The site on this target poses a mixed chemical problem. It is a surface of helices and short loops with a greasy center, where Val20, Trp23, Ile24 and Val59 offer broad apolar contact. Around that center sit charged and polar groups: Glu22, Glu58, Lys62, and the histidines 19, 50 and 55. Tyr51 adds an aromatic ring with a polar tip. A binder has to cover the grease without burying charge that nothing answers, and still meet the polar groups at the rim.

The target is a BON domain-containing protein from Polaromonas, and its sequence is: MPHGSAKQLEEEIAAATDHVLEWIVGIPRRQVQYSINNGWVTLTGRVGLHYKRLHAQEVVAKISGVKGVTNLIDVQPDKAVLS

The binder is a small helical protein of 94 residues, and it started as: NELLRRLERELERERVKLERKRLFAPLGFEFHGLERKYASKSPRIRKVSEFIKREMKRLNEEVEREDVDAEKVIEEAKRVIARFKELIAELERQ

Backbone model:
């Protein structure tokens, strides 16, 4: 009995994650990366503001099929913010 | 203390940006759902969806700007989605 392809589900989650990060959160594709394992999405990379890290996790968690999110995005503030 | 006041202002600015993004996000998901459902079914709908996506991306970037009326941006995004739905319906009748 075929259960739905786990690979197909992960490809759908990946496509949604790409769209969500790029245009809902507004993070360029090269700034944040992800991996998906059995519906669990791990986010890595860098953003300049803490709210973007939080927002990325919130939005990805709402994608259909996502069971959970591990947020490893690093927050590295702009020099202008720190002065 | 001047340093403390600077930190408080920065935290408030981040709080406002997050709230604006939270208001925008449901619209982003609504557009994504429409795109996922319809764009693969028709090259014409896919072409329209690419145009609408560019408009939604612009509005998403605009909504976090401190000098912009977030309510106006949200209302414009709602109109963009409504227009997309109308175009989908028109193209499906053809």
């Amino acid at each position: 009995m075929p259960h739905g392809s786990a690979k197909q589900l992960e490809e759908e989650i990946a496509a949604a994650t790409d769209h969500v990060l790029e245009w809902i959160v507004g993070i360029p594709r090269r700034q944040v990366q992800y991996s998906i394992n059995n519906g669990w999405v791990t986010l890595t990379g860098r953003v300049g503001l803490h709210y973007k890290r939080l927002h990325a996790q919130e939005v990805v968690a709402k994608i259909s099929g996502v069971k959970g999110v591990t947020n490893l995005i690093d927050v590295q503030p702009d020099k202008a913010v720190l002065s | 203390n001047e340093l403390l006041r600077r930190l408080e202002r920065e935290l408030e600015r981040e709080r406002v940006k997050l709230e604006r993004k939270r208001l925008f996000a449901p619209l982003g998901f609504e557009f994504h759902g429409l795109e996922r459902k319809y764009a693969s079914k028709s090259p014409r709908i896919r072409k329209v969806s690419e145009f609408i996506k560019r408009e939604m991306k612009r509005l998403n970037e605009e909504v976090e700007r401190e000098d912009v009326d977030a309510e106006k941006v949200i209302e414009e995004a709602k109109r963009v989605i409504a227009r997309f739905k109308e175009l989908i319906a028109e193209l499906e009748r053809q």

Everything here is computed: the structures are models, the effects on binding are estimates drawn from them, and no experiment has tested either. Each trial made one replacement in the parent sequence, meaning the best design up to that point. At the outset, that was the starting design.

## Trial 1: arginine 22 to phenylalanine

The binder's Arg22, on its first helix, formed a salt bridge with the target's Glu58. The replacement put an uncharged aromatic ring there instead.

The predicted status of arginine 22 to phenylalanine: affinity diminished versus the parent sequence, which stayed as it was. The model could not place this variant with confidence, so its new contacts are unknown. The likely reason is the lost positive charge, which left Glu58 without its partner.

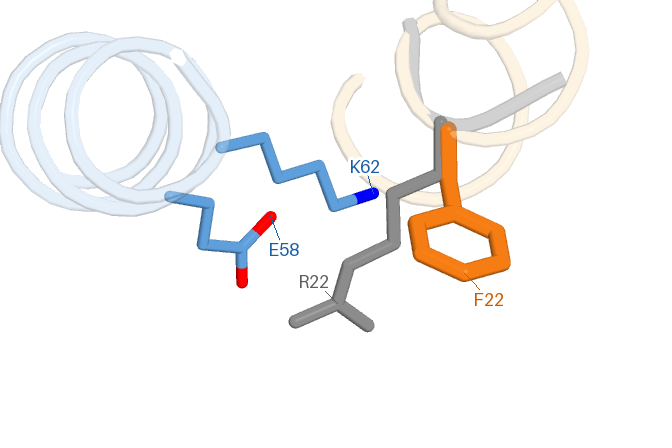
Arginine 22 (gray) to phenylalanine (orange), laid onto the earlier design's pose, with the target's Glu58 and Lys62 in blue. Only one of the repeated predictions is pictured each time, with dashes for its possible hydrogen bonds; the text follows the consensus of the predictions, so the two can differ.

## Trial 2: asparagine 60 to aspartate

Asn60, on the binder's second helix, hydrogen-bonded through its side chain to the target's backbone at Trp23 and Ile24, and also packed against Ile24. Aspartate is almost the same size but carries a negative charge.

If the binder took on aspartate at position 60, its engagement with the target would likely be impaired, so asparagine was kept. No reliable placement emerged for the variant. A plausible reading is that a neutral amide suited this stretch of backbone better than a charged group did.

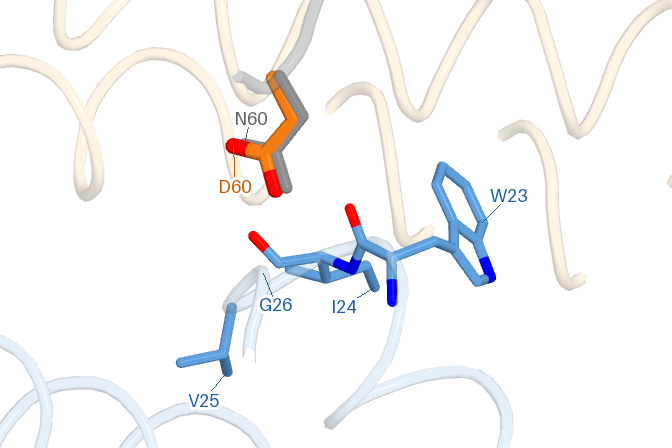
Asparagine 60 to aspartate, laid onto the earlier design's pose, with the target's Trp23, Ile24, Val25 and Gly26.

## Trial 3: phenylalanine 29 to methionine

Phe29 reached into the greasy center, packing against the target's Val20, Ile24 and Val59 and against Lys62. Methionine is also apolar, but it is flexible and has no ring.

Grafting methionine 29 onto the parent sequence was predicted to loosen its grip on the target, and the replacement was dropped. The model gave no trustworthy position for the new side chain. The loss of the broad, rigid ring probably mattered, since apolar character alone was not enough.

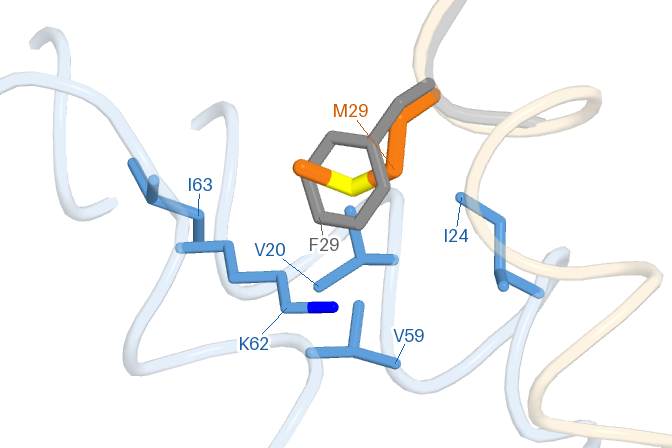
Phenylalanine 29 to methionine, with the target's Val20, Ile24, Val59, Lys62 and Ile63.

## Trial 4: phenylalanine 31 to tyrosine

Phe31 packed against the target's Trp23, ring near ring. Tyrosine keeps the aromatic ring and adds a hydroxyl.

The predicted status of phenylalanine 31 to tyrosine: affinity diminished versus the parent sequence, which was left unchanged. The variant's pose was too uncertain to read any contacts from. Perhaps the added polar group was poorly suited to a place beside Trp23.

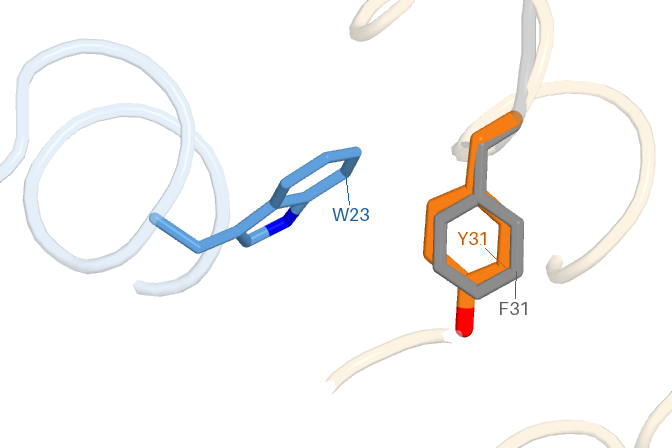
Phenylalanine 31 to tyrosine, laid onto the earlier design's pose, with the target's Trp23.

## Trial 5: phenylalanine 31 to histidine

The same position came up again, with Phe31 still against the target's Trp23. Histidine is aromatic too, but smaller and more polar.

If the binder took on histidine 31, its engagement with the target would likely be impaired, and phenylalanine stayed. Again the modelled pose was not dependable. Tyrosine and histidine both made this ring more polar, and both were predicted to weaken binding, which fits a preference for a purely apolar ring.

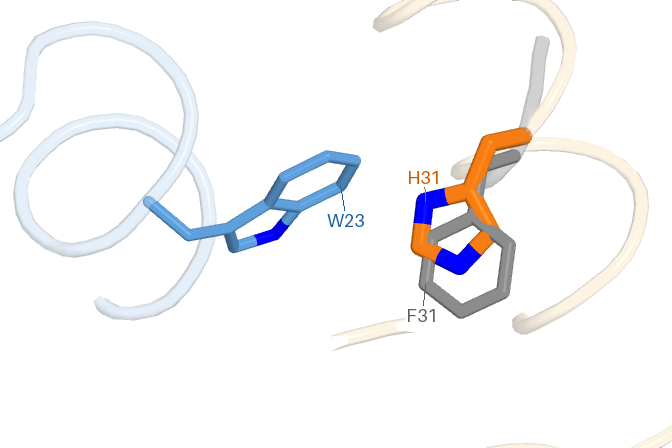
Phenylalanine 31 to histidine, laid onto the earlier design's pose, with the target's Trp23.

## Trial 6: glutamate 35 to serine

Glu35 sat at the margin of the interface, only just within reach of the target's His19. Serine is shorter and uncharged.

Grafting serine 35 onto the parent sequence was predicted to loosen its grip on the target, so glutamate remained. The variant could not be positioned with confidence, and the original contact was so slight that it does not account for the result. The cause remains open.

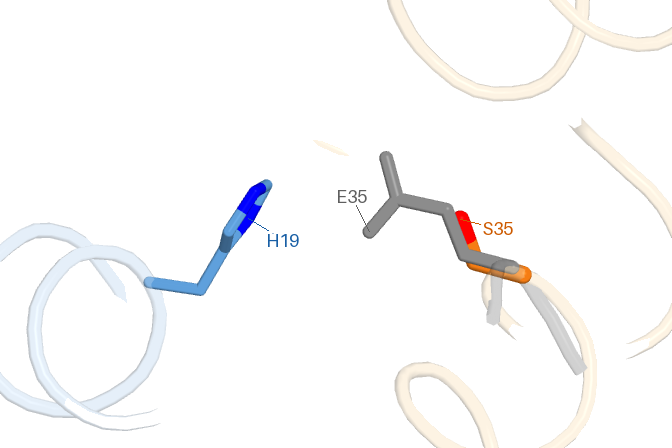
Glutamate 35 to serine, laid onto the earlier design's pose, with the target's His19.

## Trial 7: histidine 32 to tyrosine

His32 packed against the target's Ala16 and His19. Tyrosine brought a larger aromatic side chain to the same spot.

The predicted status of histidine 32 to tyrosine: affinity greatly improved over the parent sequence. Tyr32 was carried forward, and the design holding it became the new parent. It touched the same two residues, while the binder's Lys21 lost its packing on the target's Tyr51. The gain may have come from the larger ring covering more of the surface around Ala16 and His19.

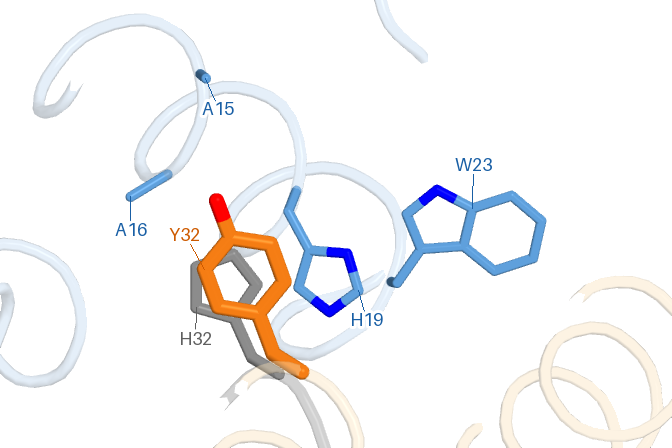
Histidine 32 to tyrosine, with the target's Ala15, Ala16, His19 and Trp23.

## Trial 8: alanine 25 to tryptophan

Ala25 lay close to the target's Ile24, His55 and Val59 but made only marginal contact. Tryptophan is the largest side chain available.

If the binder took on tryptophan 25, its engagement with the target would likely be impaired, so alanine was retained. This happened although Trp25 packed on His55, Val59 and Lys62, and the binder's Phe29 and Met56 picked up contacts with Ile63 and Trp23. The binder's Lys21 lost a hydrogen bond to the backbone of Val25. Crowding by so large a group is one possible explanation.

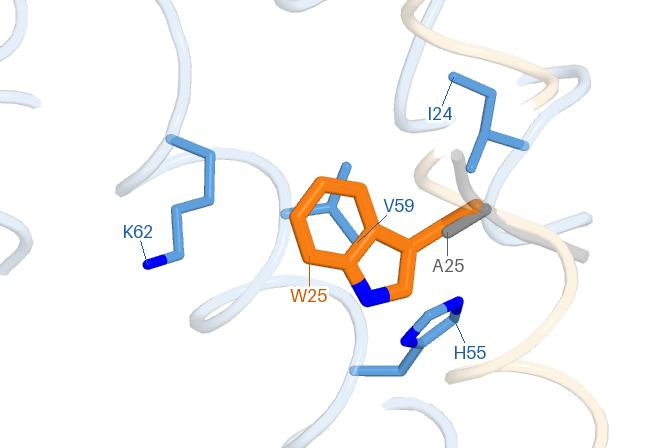
Alanine 25 to tryptophan, with the target's Ile24, His55, Val59 and Lys62.

## Trial 9: leucine 18 to phenylalanine

Leu18 packed against the target's Tyr51, Leu54 and His55. Phenylalanine is also apolar, but bulkier.

Grafting phenylalanine 18 onto the parent sequence was predicted to loosen its grip on the target severely, and leucine stayed. Phe18 touched the same three residues, so the list of contacts does not explain the drop. The extra bulk may have fitted poorly.

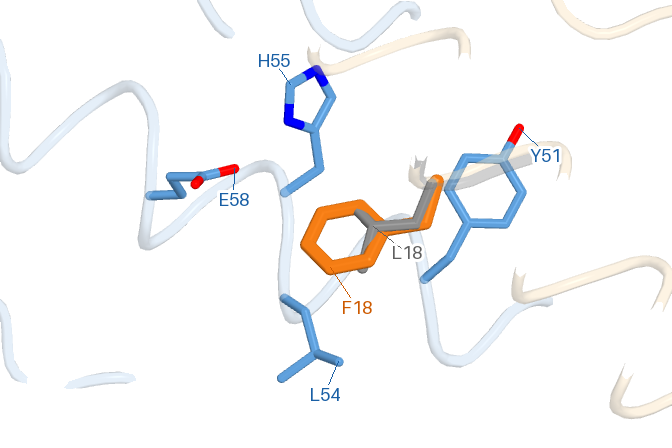
Leucine 18 to phenylalanine, with the target's Tyr51, Leu54, His55 and Glu58.

## Trial 10: lysine 17 to valine

Lys17 packed against the target's Tyr51. Valine removed the charge and much of the length.

The predicted status of lysine 17 to valine: affinity improved over the parent sequence. Val17 joined Tyr32 in the new parent. It still packed on Tyr51, and the binder's Lys21 packed there again as well. A compact apolar side chain probably suited the face of that ring better than a charged one.

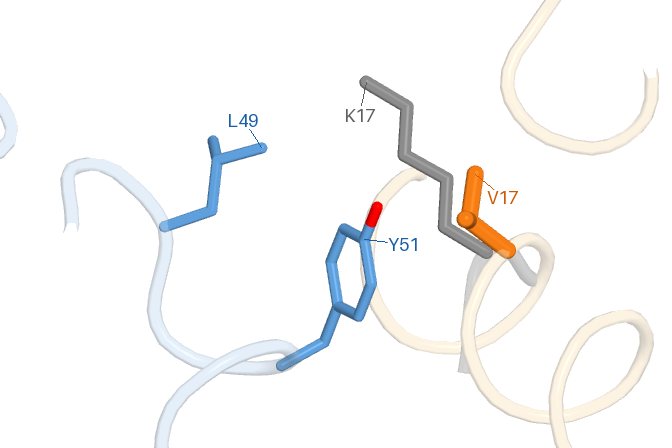
Lysine 17 to valine, with the target's Leu49 and Tyr51.

## Trial 11: valine 17 to tyrosine

Val17 now packed on the target's Tyr51. Tyrosine offered an aromatic ring of its own, along with more size and a hydroxyl.

If the binder took on tyrosine 17, its engagement with the target would likely be impaired, so valine was kept. Tyr17 still packed on Tyr51, and the binder's Lys21 gained a hydrogen bond to the backbone of Ile24 and packing on Val25. Those additions did not rescue the prediction; tyrosine's greater size or polarity may have been the cost.

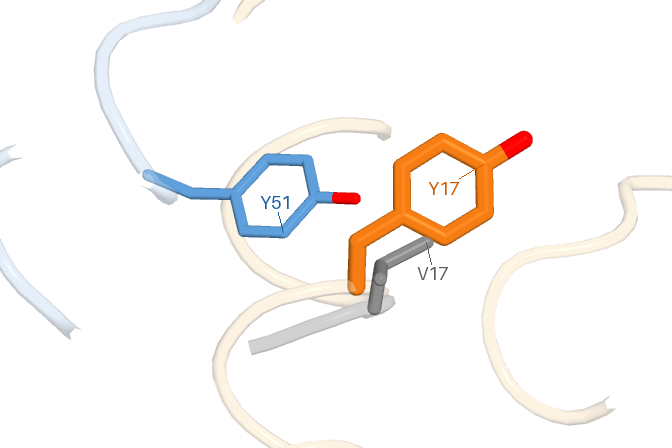
Valine 17 to tyrosine, with the target's Tyr51.

## Trial 12: glutamate 19 to glutamine

Glu19 had no steady contact with the target. Glutamine keeps the approximate size and removes the charge.

Grafting glutamine 19 onto the parent sequence was predicted to leave its grip on the target about unchanged, and glutamate was retained. Gln19 made no steady contact either, which is in keeping with a position that plays little direct part in binding.

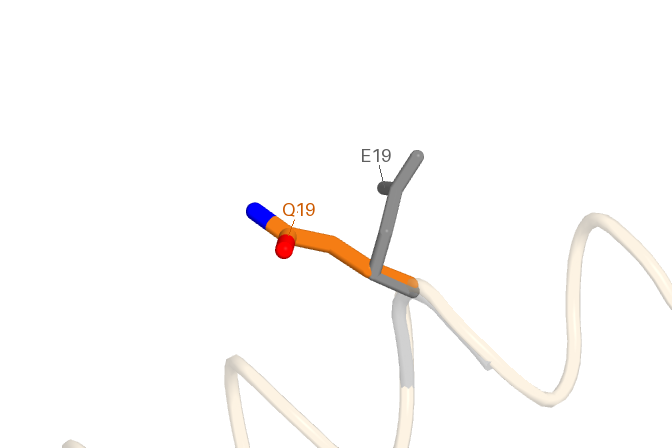
Glutamate 19 to glutamine, with no target residue close enough to be drawn.

## Trial 13: tyrosine 32 to histidine

This trial returned to position 32, now with Val17 in place. In the parent, Tyr32 packed on the target's Ala16 and His19 and hydrogen-bonded to the backbone of Ala16.

The predicted status of tyrosine 32 to histidine: affinity diminished versus the parent sequence, so Tyr32 stayed. His32 kept the packing but lost the hydrogen bond. That loss, together with the smaller ring, is a reasonable explanation.

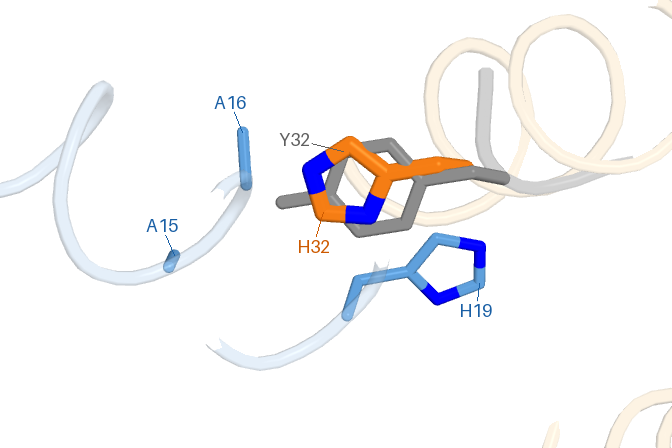
Tyrosine 32 to histidine, with the target's Ala15, Ala16 and His19.

## Trial 14: leucine 18 to valine

Leu18 still packed on the target's Tyr51, Leu54 and His55. Valine is apolar but shorter.

If the binder took on valine 18, its engagement with the target would likely be severely impaired, and leucine was kept. Val18 touched only Tyr51. It was probably too short to reach Leu54 and His55.

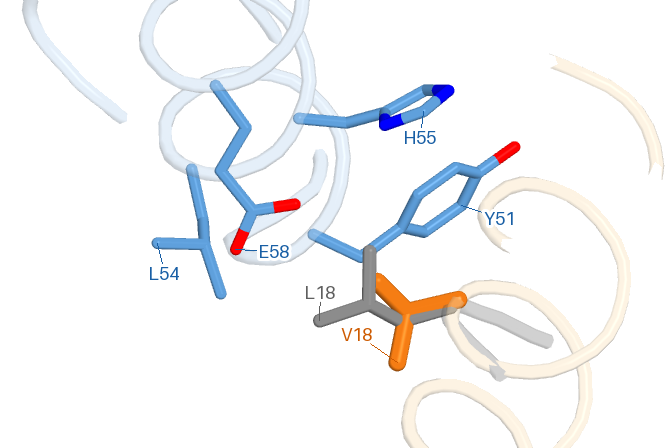
Leucine 18 to valine, with the target's Tyr51, Leu54, His55 and Glu58.

## Trial 15: lysine 21 to glutamine

Lys21 packed on the target's Tyr51 and His55 and hydrogen-bonded to the backbone of Val25. Glutamine is shorter and neutral.

Grafting glutamine 21 onto the parent sequence was predicted to leave its grip on the target about unchanged, so lysine stayed. Gln21 packed only on His55, and the binder's Asn60 lost its hydrogen bond to the backbone of Trp23. Why these losses cost so little is not clear from the contacts.

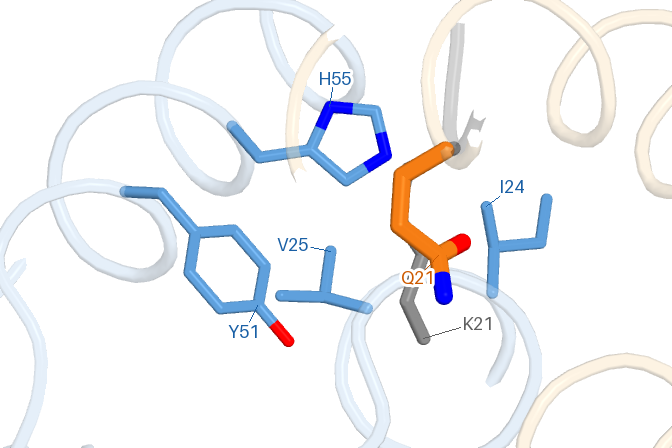
Lysine 21 to glutamine, with the target's Ile24, Val25, Tyr51 and His55.

## Trial 16: tyrosine 32 to glutamate

Tyr32 still packed on the target's Ala16 and His19 and hydrogen-bonded to the backbone of Ala16. Glutamate swapped the ring for a negative charge.

The predicted status of tyrosine 32 to glutamate: affinity sharply diminished versus the parent sequence, which kept its tyrosine. Glu32 packed only on His19, and the binder's Lys21 lost its hydrogen bond to the backbone of Val25. Losing the aromatic surface beside Ala16 is the likeliest reason.

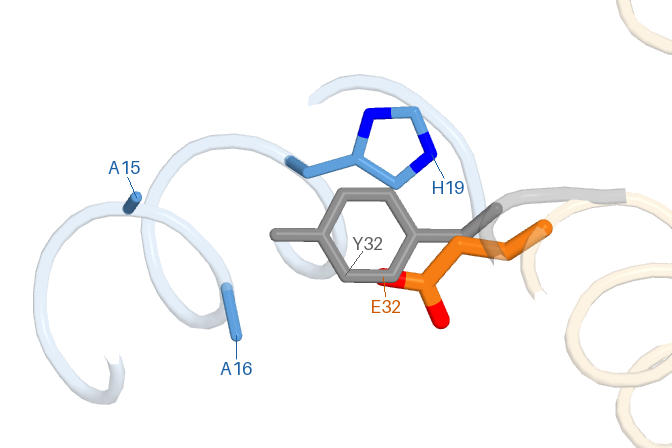
Tyrosine 32 to glutamate, with the target's Ala15, Ala16 and His19.

## The best design, and what this target wants

The overall best was the parent from trial 10, which carries tyrosine 32 and valine 17 and is predicted to bind far better than the starting design: NELLRRLERELERERVVLERKRLFAPLGFEFYGLERKYASKSPRIRKVSEFIKREMKRLNEEVEREDVDAEKVIEEAKRVIARFKELIAELERQ

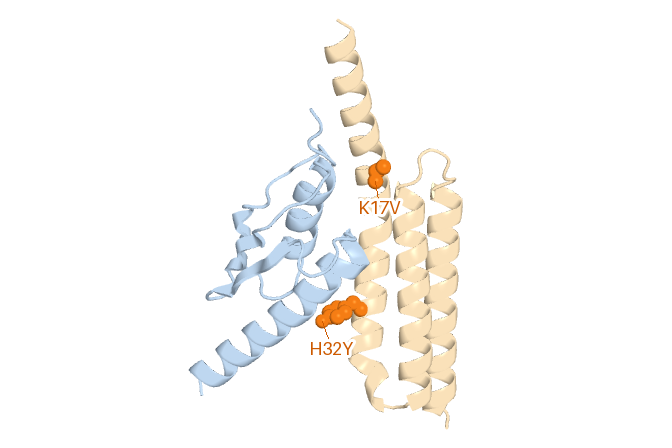
The whole final complex, target in pale blue and binder in pale orange, with the side chains that differ from the start, Val17 and Tyr32, as orange spheres.

The predictions favor a binder whose first helix carries most of the interface. Position 32 wants tyrosine, whose ring covers the target's Ala16 and His19; histidine was weaker there and glutamate much weaker. Position 18 wants leucine against Tyr51, Leu54 and His55, since both a bulkier and a shorter apolar side chain were predicted to cost a great deal. Position 17 wants compact, apolar valine against Tyr51, rather than lysine or tyrosine.

Other preferences were tested only before Tyr32 and Val17 were in place. They were phenylalanine at 29 for the greasy center, phenylalanine at 31 near Trp23, arginine at 22 to pair with Glu58, and neutral asparagine at 60 for the backbone of Trp23 and Ile24. Glutamate 35 also seemed worth keeping, for reasons the contacts do not show.

What to avoid, on these predictions, is a negative charge at positions 32 or 60, added polarity at 31, and a very large side chain at 25, even one that gains contacts. Positions 19 and 21 tolerated glutamine, so they look like the freer places to vary.